Mutating a nanobody against mannitol-specific phosphotransferase enzyme IIA

The starting design is a 122-residue nanobody that rests all three CDR loops on its target, the bacterial mannitol-specific phosphotransferase enzyme IIA component.

Target sequence: MDLVKFLKKELIWVDVSCETQEDIFKTVASQGEKLHYVTSHFLSKLLEREAVFPTGLKLDGYGVALPHTDPECVSEQFIAVLTSKKGIPFQLMEDKNQSVRAEVIFVLGLNEPHSQLEVLRQLMGIIQDKGNIRALNEANSAEQIIQILKKIAVNE

Starting design: QVQLVETGGGLVQPGGSLRLSCTASGFELMIYYMYWVRQAPGKGLEWLSGISGLLGTKSYARSVKGRFTISRDNAKNTLYLQMNSLQPDDTAVYFCVKGGGFFHPDENEEYWGQGTQVTVSS

Computed backbone of the complex, before any changes:
């Protein structure tokens, strides 16, 4: 299952105190550079892309976001996961004049077309189930996030 | 290679209905903005309806809103346009178009089908 193999506990943060998407992106980019998963351009390209092509998704009573940027900024494929009980404001993908408070944020570092398609298909199945998002938002550790996502992947 | 094949056109009486299909190959249509345009005889292209990638949010031109319905079947990789209350000025060649994708939203690579003729006449 491609989604699970790209999860790294060093790139998972539970109930972040961040207030802005910029804080989220700085957090992921800093750790991603430390791990050599992204280039030094990742943060600026991620901010630029989200501003022009926002990734917020408003679902039935909850929000998620799927930020990503140019494949050239990614050296090793990963999926970063951040949860926020308060939610982080993201403009909607389908209407940048509106926003949602994203309770789960998946920052995608995918640079191979097959991985991009497979992971996105899996993520869309996960995020459209309110129970999955609630379980992720109730997790207390990065390890619990991984186990929840592994359990969902096995049941697929 | 990307391919779009439209079917379901034909001759229909005023007030009638048709359902157009567009079967996609070479890509997963659910991650792309997909839309329908038409070209009436002697006229330019007219955008009719689009469906967003991922969530499938639908949009319509005012000229067809309430009469046309866009939909997709991701399992069949097929886009549909249900056309009701057809009138003679709906006579046109109808095209299915692949727009930008989730990972490439700024690419201007549009792929078009060959079109299907719809003729509304008594």
């Amino acid at each position: 299952m491609d989604l699970v193999k790209f999860l790294k506990k060093e790139l998972i943060w539970v109930d972040v105190s961040c207030e802005t998407q910029e804080d989220i992106f700085k957090t992921v980019a800093s750790q991603g550079e430390k791990l050599h998963y992204v280039t030094s351009h990742f943060l600026s390209k991620l901010l630029e892309r989200e501003a022009v092509f926002p990734t917020g998704l408003k679902l039935d009573g909850y929000g998620v976001a799927l930020p990503h940027t140019d494949p050239e900024c990614v050296s090793e494929q990963f999926i970063a996961v951040l949860t926020s009980k308060k939610g982080i404001p993201f403009q909607l993908m389908e209407d940048k004049n509106q926003s949602v408070r994203a309770e789960v944020i998946f920052v995608l570092g995918l640079n191979e077309p097959h991985s991009q398609l497979e992971v996105l298909r899996q993520l869309m199945g996960i995020i459209q189930d309110k129970g999955n998002i609630r379980a992720l938002n109730e997790a207390n550790s990065a390890e619990q996030i991984i186990q929840i996502l592994k359990k969902i992947a096995v049941n697929e | 290679q990307v391919q779009l094949v439209e079917t379901g056109g034909g001759l229909v009486q005023p007030g009638g209905s048709l359902r157009l299909s567009c079967t996609a190959s070479g890509f997963e249509l659910m991650i792309y903005y997909m839309y329908w345009v038409r070209q009436a005889p002697g006229k330019g292209l007219e955008w009719l309806s689009g469906i967003s990638g991922l969530l499938g949010t639908k949009s319509y031109a005012r000229s067809v809103k309430g009469r046309f319905t866009i939909s997709r079947d991701n399992a069949k990789n097929t886009l549909y346009l249900q056309m009701n209350s057809l009138q003679p000025d709906d006579t046109a060649v109808y095209f299915c178009v692949k727009g930008g994708g989730f990972f490439h939203p700024d690419e201007n690579e549009e792929y078009w089908g060959q079109g299907t003729q719809v003729t509304v006449s008594s």

Numbering runs sequentially along each chain, with no antibody scheme. In CDR1, Glu28 and Ile31 touch target Leu117 and Leu120, respectively. In CDR2, Ser52 and Thr57 hydrogen-bond to target Glu94, while Leu54 and Leu55 meet mostly nonpolar side chains. In CDR3, Phe102 and Phe103 lie against target His68, Leu108 and Leu120, and Pro105 and Asp106 against target Phe53.

All structures and changes in binding described here come from computation, and none has been checked by experiment. Each variant is compared with the parent sequence, meaning the best design so far.

1. What does F103W do in CDR3? Result: The variant is a better predicted binder and becomes the parent sequence. Trp103 keeps the backbone hydrogen bond to target Arg49 and the contacts with His68, Leu108, Gln116 and Leu120, and it also reaches Leu110. The larger ring probably fills this mostly nonpolar site more completely.

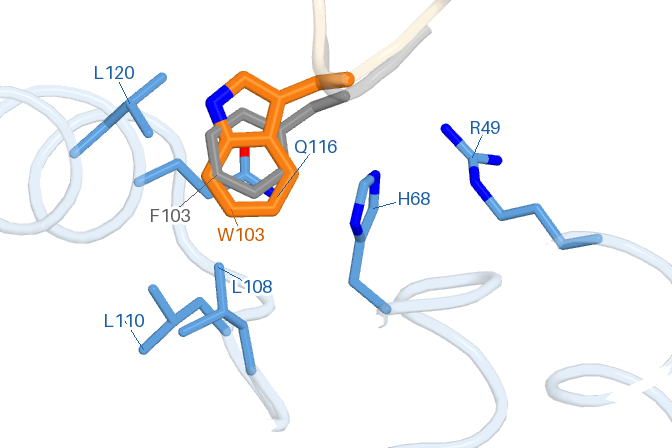
F103W, with the old side chain gray, the new one orange, and target residues including His68, Leu108 and Leu110 blue. These views use one predicted model apiece and draw its polar contacts as dashes; some don't hold up in repeat predictions, and the text doesn't count them.

2. How does T57D fare in CDR2? Result: Predicted affinity is lower, and the mutation is dropped. Thr57 hydrogen-bonds to target Glu94. Asp57 still touches that glutamate but loses the bond and brings two negative charges together, a likely source of repulsion.

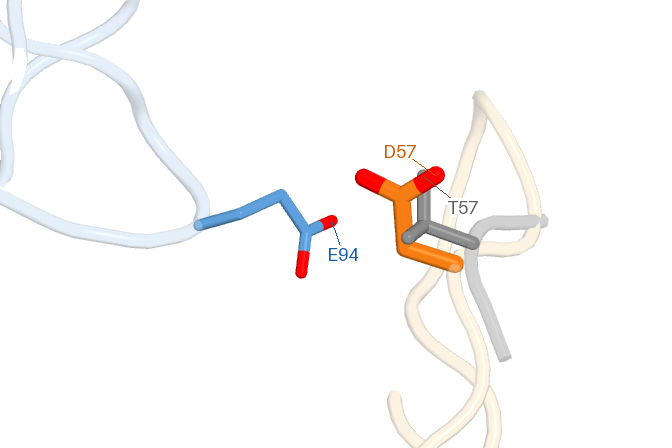
T57D beside target Glu94.

3. What follows from L54I/F102Y? Result: The variant comes out far behind in the prediction and is set aside. In the parent sequence, Leu54 touches target Met93, Leu120 and Met124, while Phe102 sits among target Leu66, His68, Met93, Leu108 and Leu120. The variant cannot be placed reliably, so its contacts are unknown, and this pair alone cannot show which mutation is responsible.

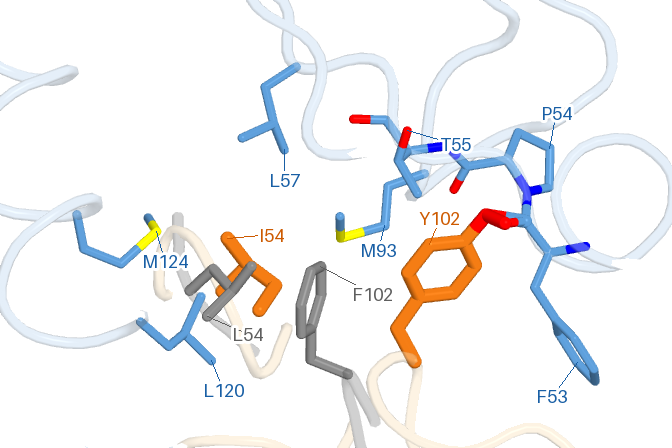
L54I/F102Y with target residues including Phe53, Met93 and Leu120.

4. What about L54H/F102W at the same positions? Result: By the model, this variant is much less likely to bind, so the parent sequence stands. No trustworthy binding position emerges. Histidine brings polarity to a nonpolar patch and tryptophan adds bulk at a closely surrounded position, so either or both could contribute.

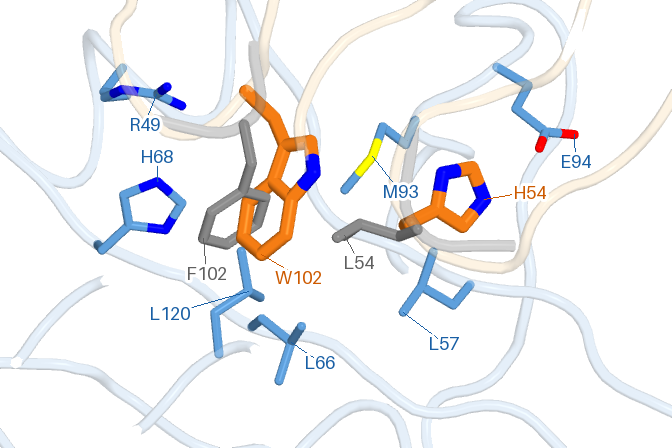
L54H/F102W with target residues including Leu66, His68 and Met93.

5. How does L54I do alone? Result: It is a poorer predicted binder, and Leu54 stays. Ile54 retains target Leu120 and Met124 but loses Met93. Isoleucine branches closer to the backbone than leucine, so shape appears to matter as well as hydrophobicity. The loss is smaller than with L54I/F102Y, suggesting that F102Y adds its own penalty in that pair.

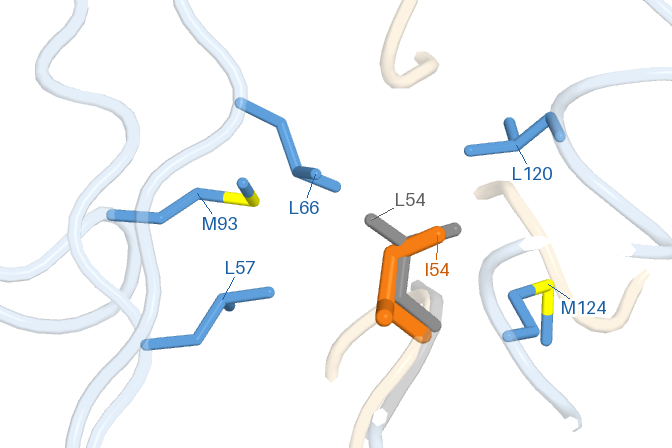
L54I with target residues including Met93, Leu120 and Met124.

6. What is the effect of E28W/W103S? Result: The modelled interaction gets much weaker, and neither mutation is kept. In the parent sequence, Glu28 touches target Leu117 and forms a salt bridge with Arg121, while Trp103 makes broad contact with the target. The variant's placement is uncertain. Losing either the charge or the large ring could plausibly hurt, but the two effects are not separated here.

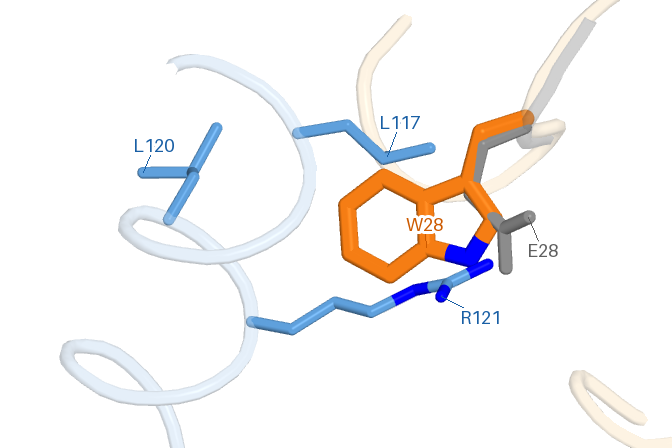
E28W near target Leu117, Leu120 and Arg121, with the variant overlaid on the earlier design's pose.

7. Where does L55Y leave the design? Result: Predicted affinity is far lower, so Leu55 remains. Leucine touches target Leu57 and Glu94. Tyrosine gives up Leu57 for target Lys58 and hydrogen-bonds to its backbone. Elsewhere, binder Ser52 loses its packing against target Glu94, and binder Trp103 gains a hydrogen bond to the backbone of target Gln116. The new bonds apparently do not make up for the altered packing.

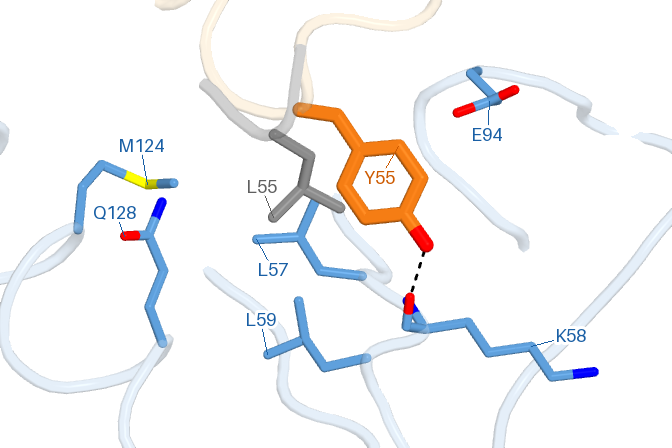
L55Y with target residues including Leu57, Lys58 and Glu94.

8. What happens with W103Q? Result: The variant is a much poorer predicted binder and is discarded. It has no dependable modelled position on the target. Because this mutation stands alone, the loss traces to position 103, where a flexible, polar glutamine presumably cannot replace the broad ring against target Leu108, Leu110 and Leu120.

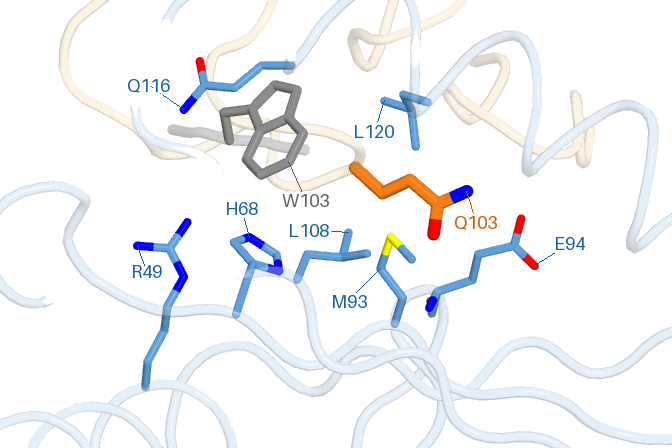
W103Q overlaid on the earlier design's pose, with target residues including His68, Leu108 and Leu120.

9. How does I31V/F102P compare? Result: It comes out behind in the prediction and is not carried forward. Val31 only grazes target Leu120, where Ile31 sits firmly. Pro102 keeps just target Met93 from the contacts of Phe102 and, lacking an amide hydrogen, cannot donate a backbone hydrogen bond. The bond to target His68 is gone, as are contacts from binder Trp103 to target Leu110 and from binder Asp106 to target Phe53, and the bond from binder Thr57 to target Glu94. New contacts with target Arg121 and Leu66 seem not to compensate. Neither mutation can be blamed alone.

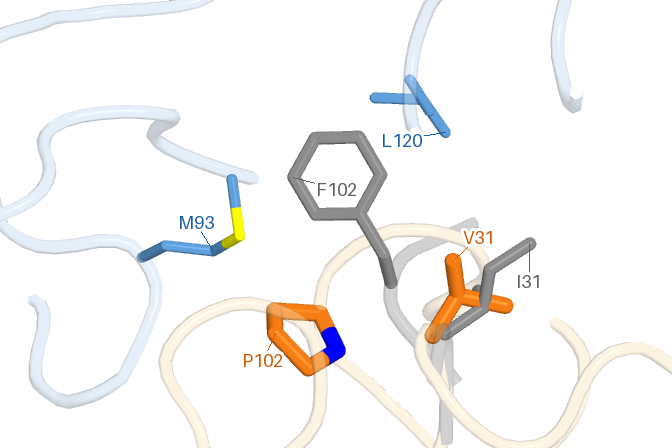
I31V/F102P with target Met93 and Leu120, the old binder overlaid on the new pose.

10. What does S52Q/G53P do in CDR2? Result: The modelled interaction gets stronger, and both mutations join the parent sequence. Gln52 touches target Glu94 without serine's hydrogen bond, and Pro53, like the glycine before it, hardly meets the target. The gains lie elsewhere: binder Leu55 reaches target Met124 and Gln128, and binder His104 meets target Pro71. Proline may steady a favorable loop shape, though neither mutation is tested alone.

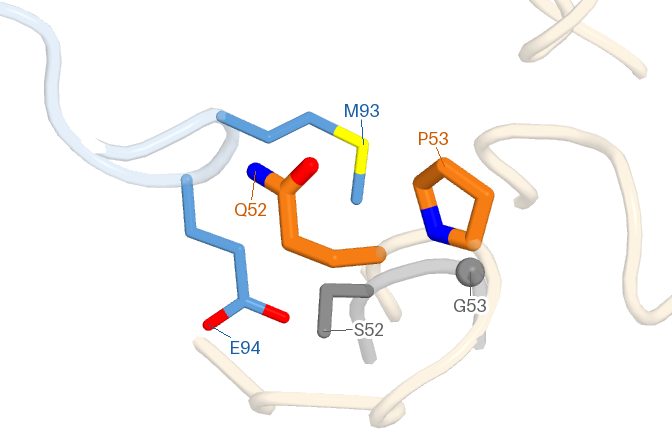
S52Q/G53P beside target Met93 and Glu94.

11. How does M30F fare in CDR1? Result: Predicted affinity is higher, making this variant the parent sequence. Met30 touches only target Arg121, whereas Phe30 also lies against Leu117 and Leu120. The ring probably helps by covering more of this target helix's nonpolar face.

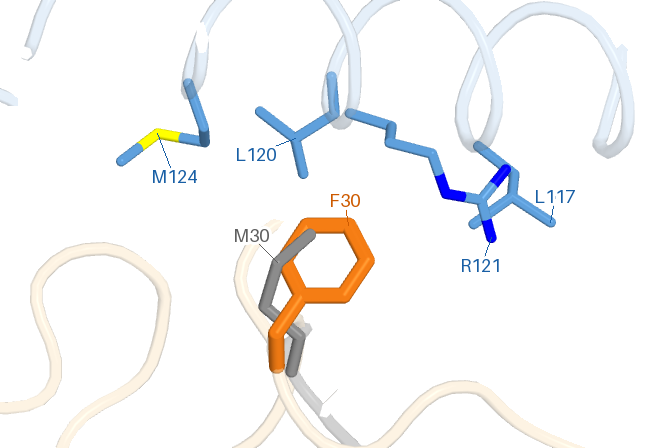
M30F with target Leu117, Leu120, Arg121 and Met124.

12. What follows from F102Y/P105V? Result: The model finds the variant much less likely to bind, and the parent sequence is unchanged. Tyr102 adds hydrogen bonds to target Arg49, His68 and the Leu66 backbone but loses Leu108. Val105 keeps target Phe53 but loses proline's contact with Arg49, and binder Asp106 also leaves Phe53. Burying a hydroxyl or loosening the loop may cost more than the new bonds return, but the pair does not show which.

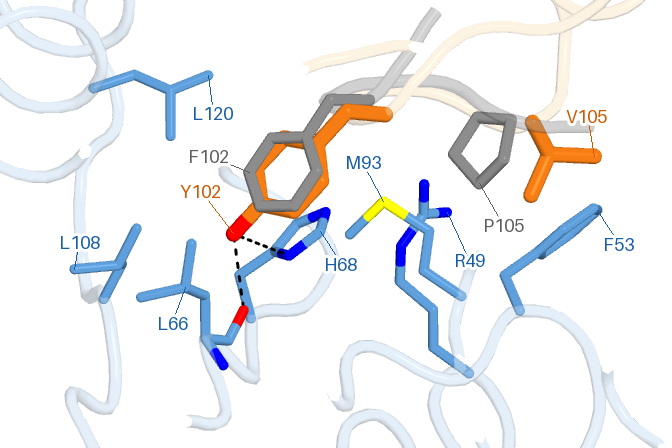
F102Y/P105V with target residues including Arg49, Phe53, His68 and Leu108.

13. What is the effect of L54K? Result: The variant falls far behind in the prediction, so Leu54 is retained. No reliable complex is found. Leucine lies among target Met93, Leu120 and Met124, a nonpolar patch where burying lysine's charge is likely to be costly.

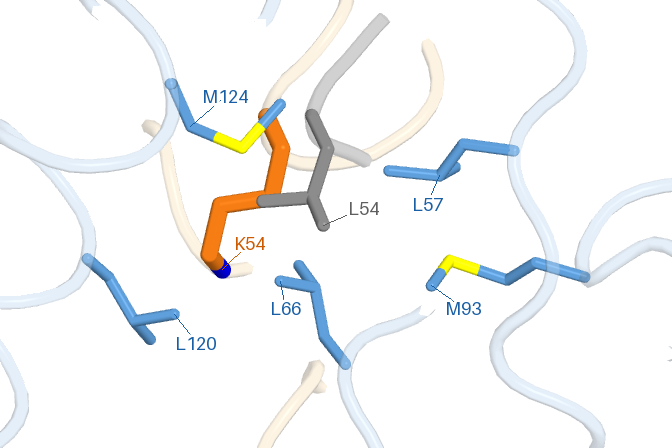
L54K with target residues including Met93, Leu120 and Met124.

14. What happens with I31R? Result: The modelled interaction gets far weaker, and Ile31 stays. Arg31 keeps the contact with target Leu120 and adds Leu117, but the salt bridge from binder Glu28 to target Arg121 disappears. That loss, together with a positive charge placed against leucines, may outweigh the added contact.

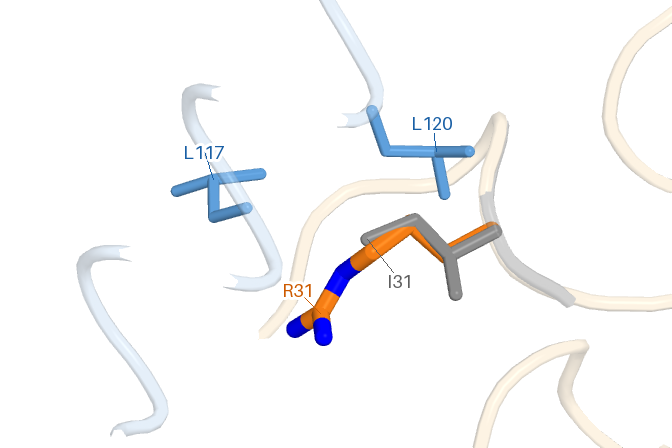
I31R beside target Leu117 and Leu120.

15. How does E28I compare? Result: Predicted affinity is lower, and Glu28 is kept. Ile28 still touches target Leu117 but cannot form the salt bridge with Arg121, and binder Phe30 loses target Leu117 and Leu120. The charge pair may both attract the target and help position CDR1.

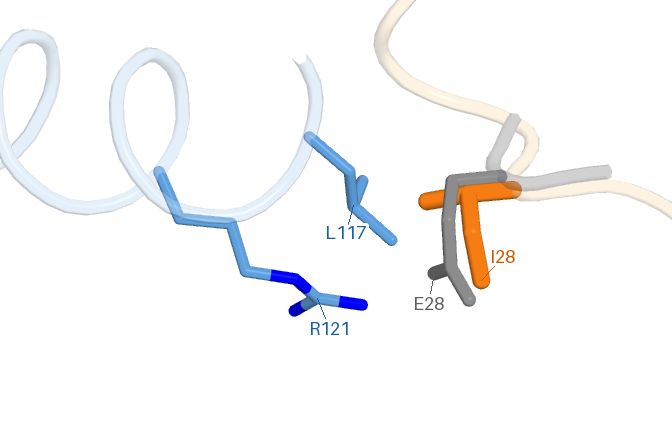
E28I beside target Leu117 and Arg121.

The best design overall carries M30F/S52Q/G53P/F103W. It is a far better predicted binder than the starting design, and its interface is modelled with confidence.

Final design: QVQLVETGGGLVQPGGSLRLSCTASGFELFIYYMYWVRQAPGKGLEWLSGIQPLLGTKSYARSVKGRFTISRDNAKNTLYLQMNSLQPDDTAVYFCVKGGGFWHPDENEEYWGQGTQVTVSS

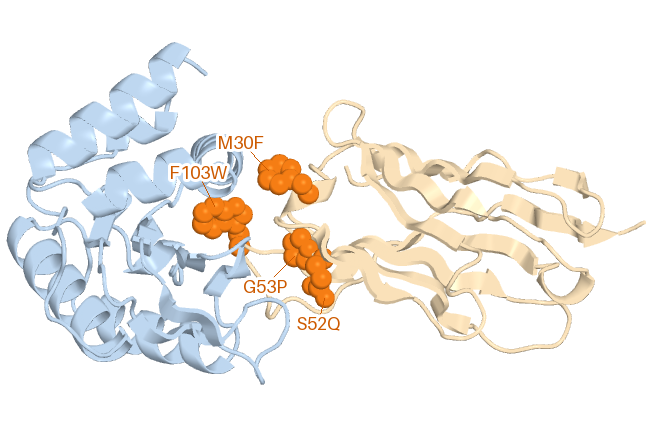
The whole final complex, with the target pale blue, the binder pale orange and side chains that differ from the start as orange spheres.

Against this target, the predictions favor well-fitted nonpolar side chains around target Leu120, which all three loops touch. In CDR3, they favor phenylalanine at 102 and a large aromatic at 103, preferably tryptophan, with backbone hydrogen bonds to target His68 and Arg49. Pro105 and Asp106 stay against target Phe53, though positions 102 and 105 are mutated only in pairs. In CDR2, they favor leucines at 54 and 55, the Gln52/Pro53 pair, and a neutral hydrogen-bond donor at 57 facing target Glu94. In CDR1, they favor Phe30 and Ile31 on the target helix, with an acidic residue at 28 to pair with target Arg121.

The predictions argue against positive charge at 54 or 31, negative charge beside target Glu94, a smaller polar residue at 103, and even modest reshaping of Leu54. Variants that gain hydrogen bonds while giving up nonpolar contacts, as both modelled tyrosine complexes do, come out well behind.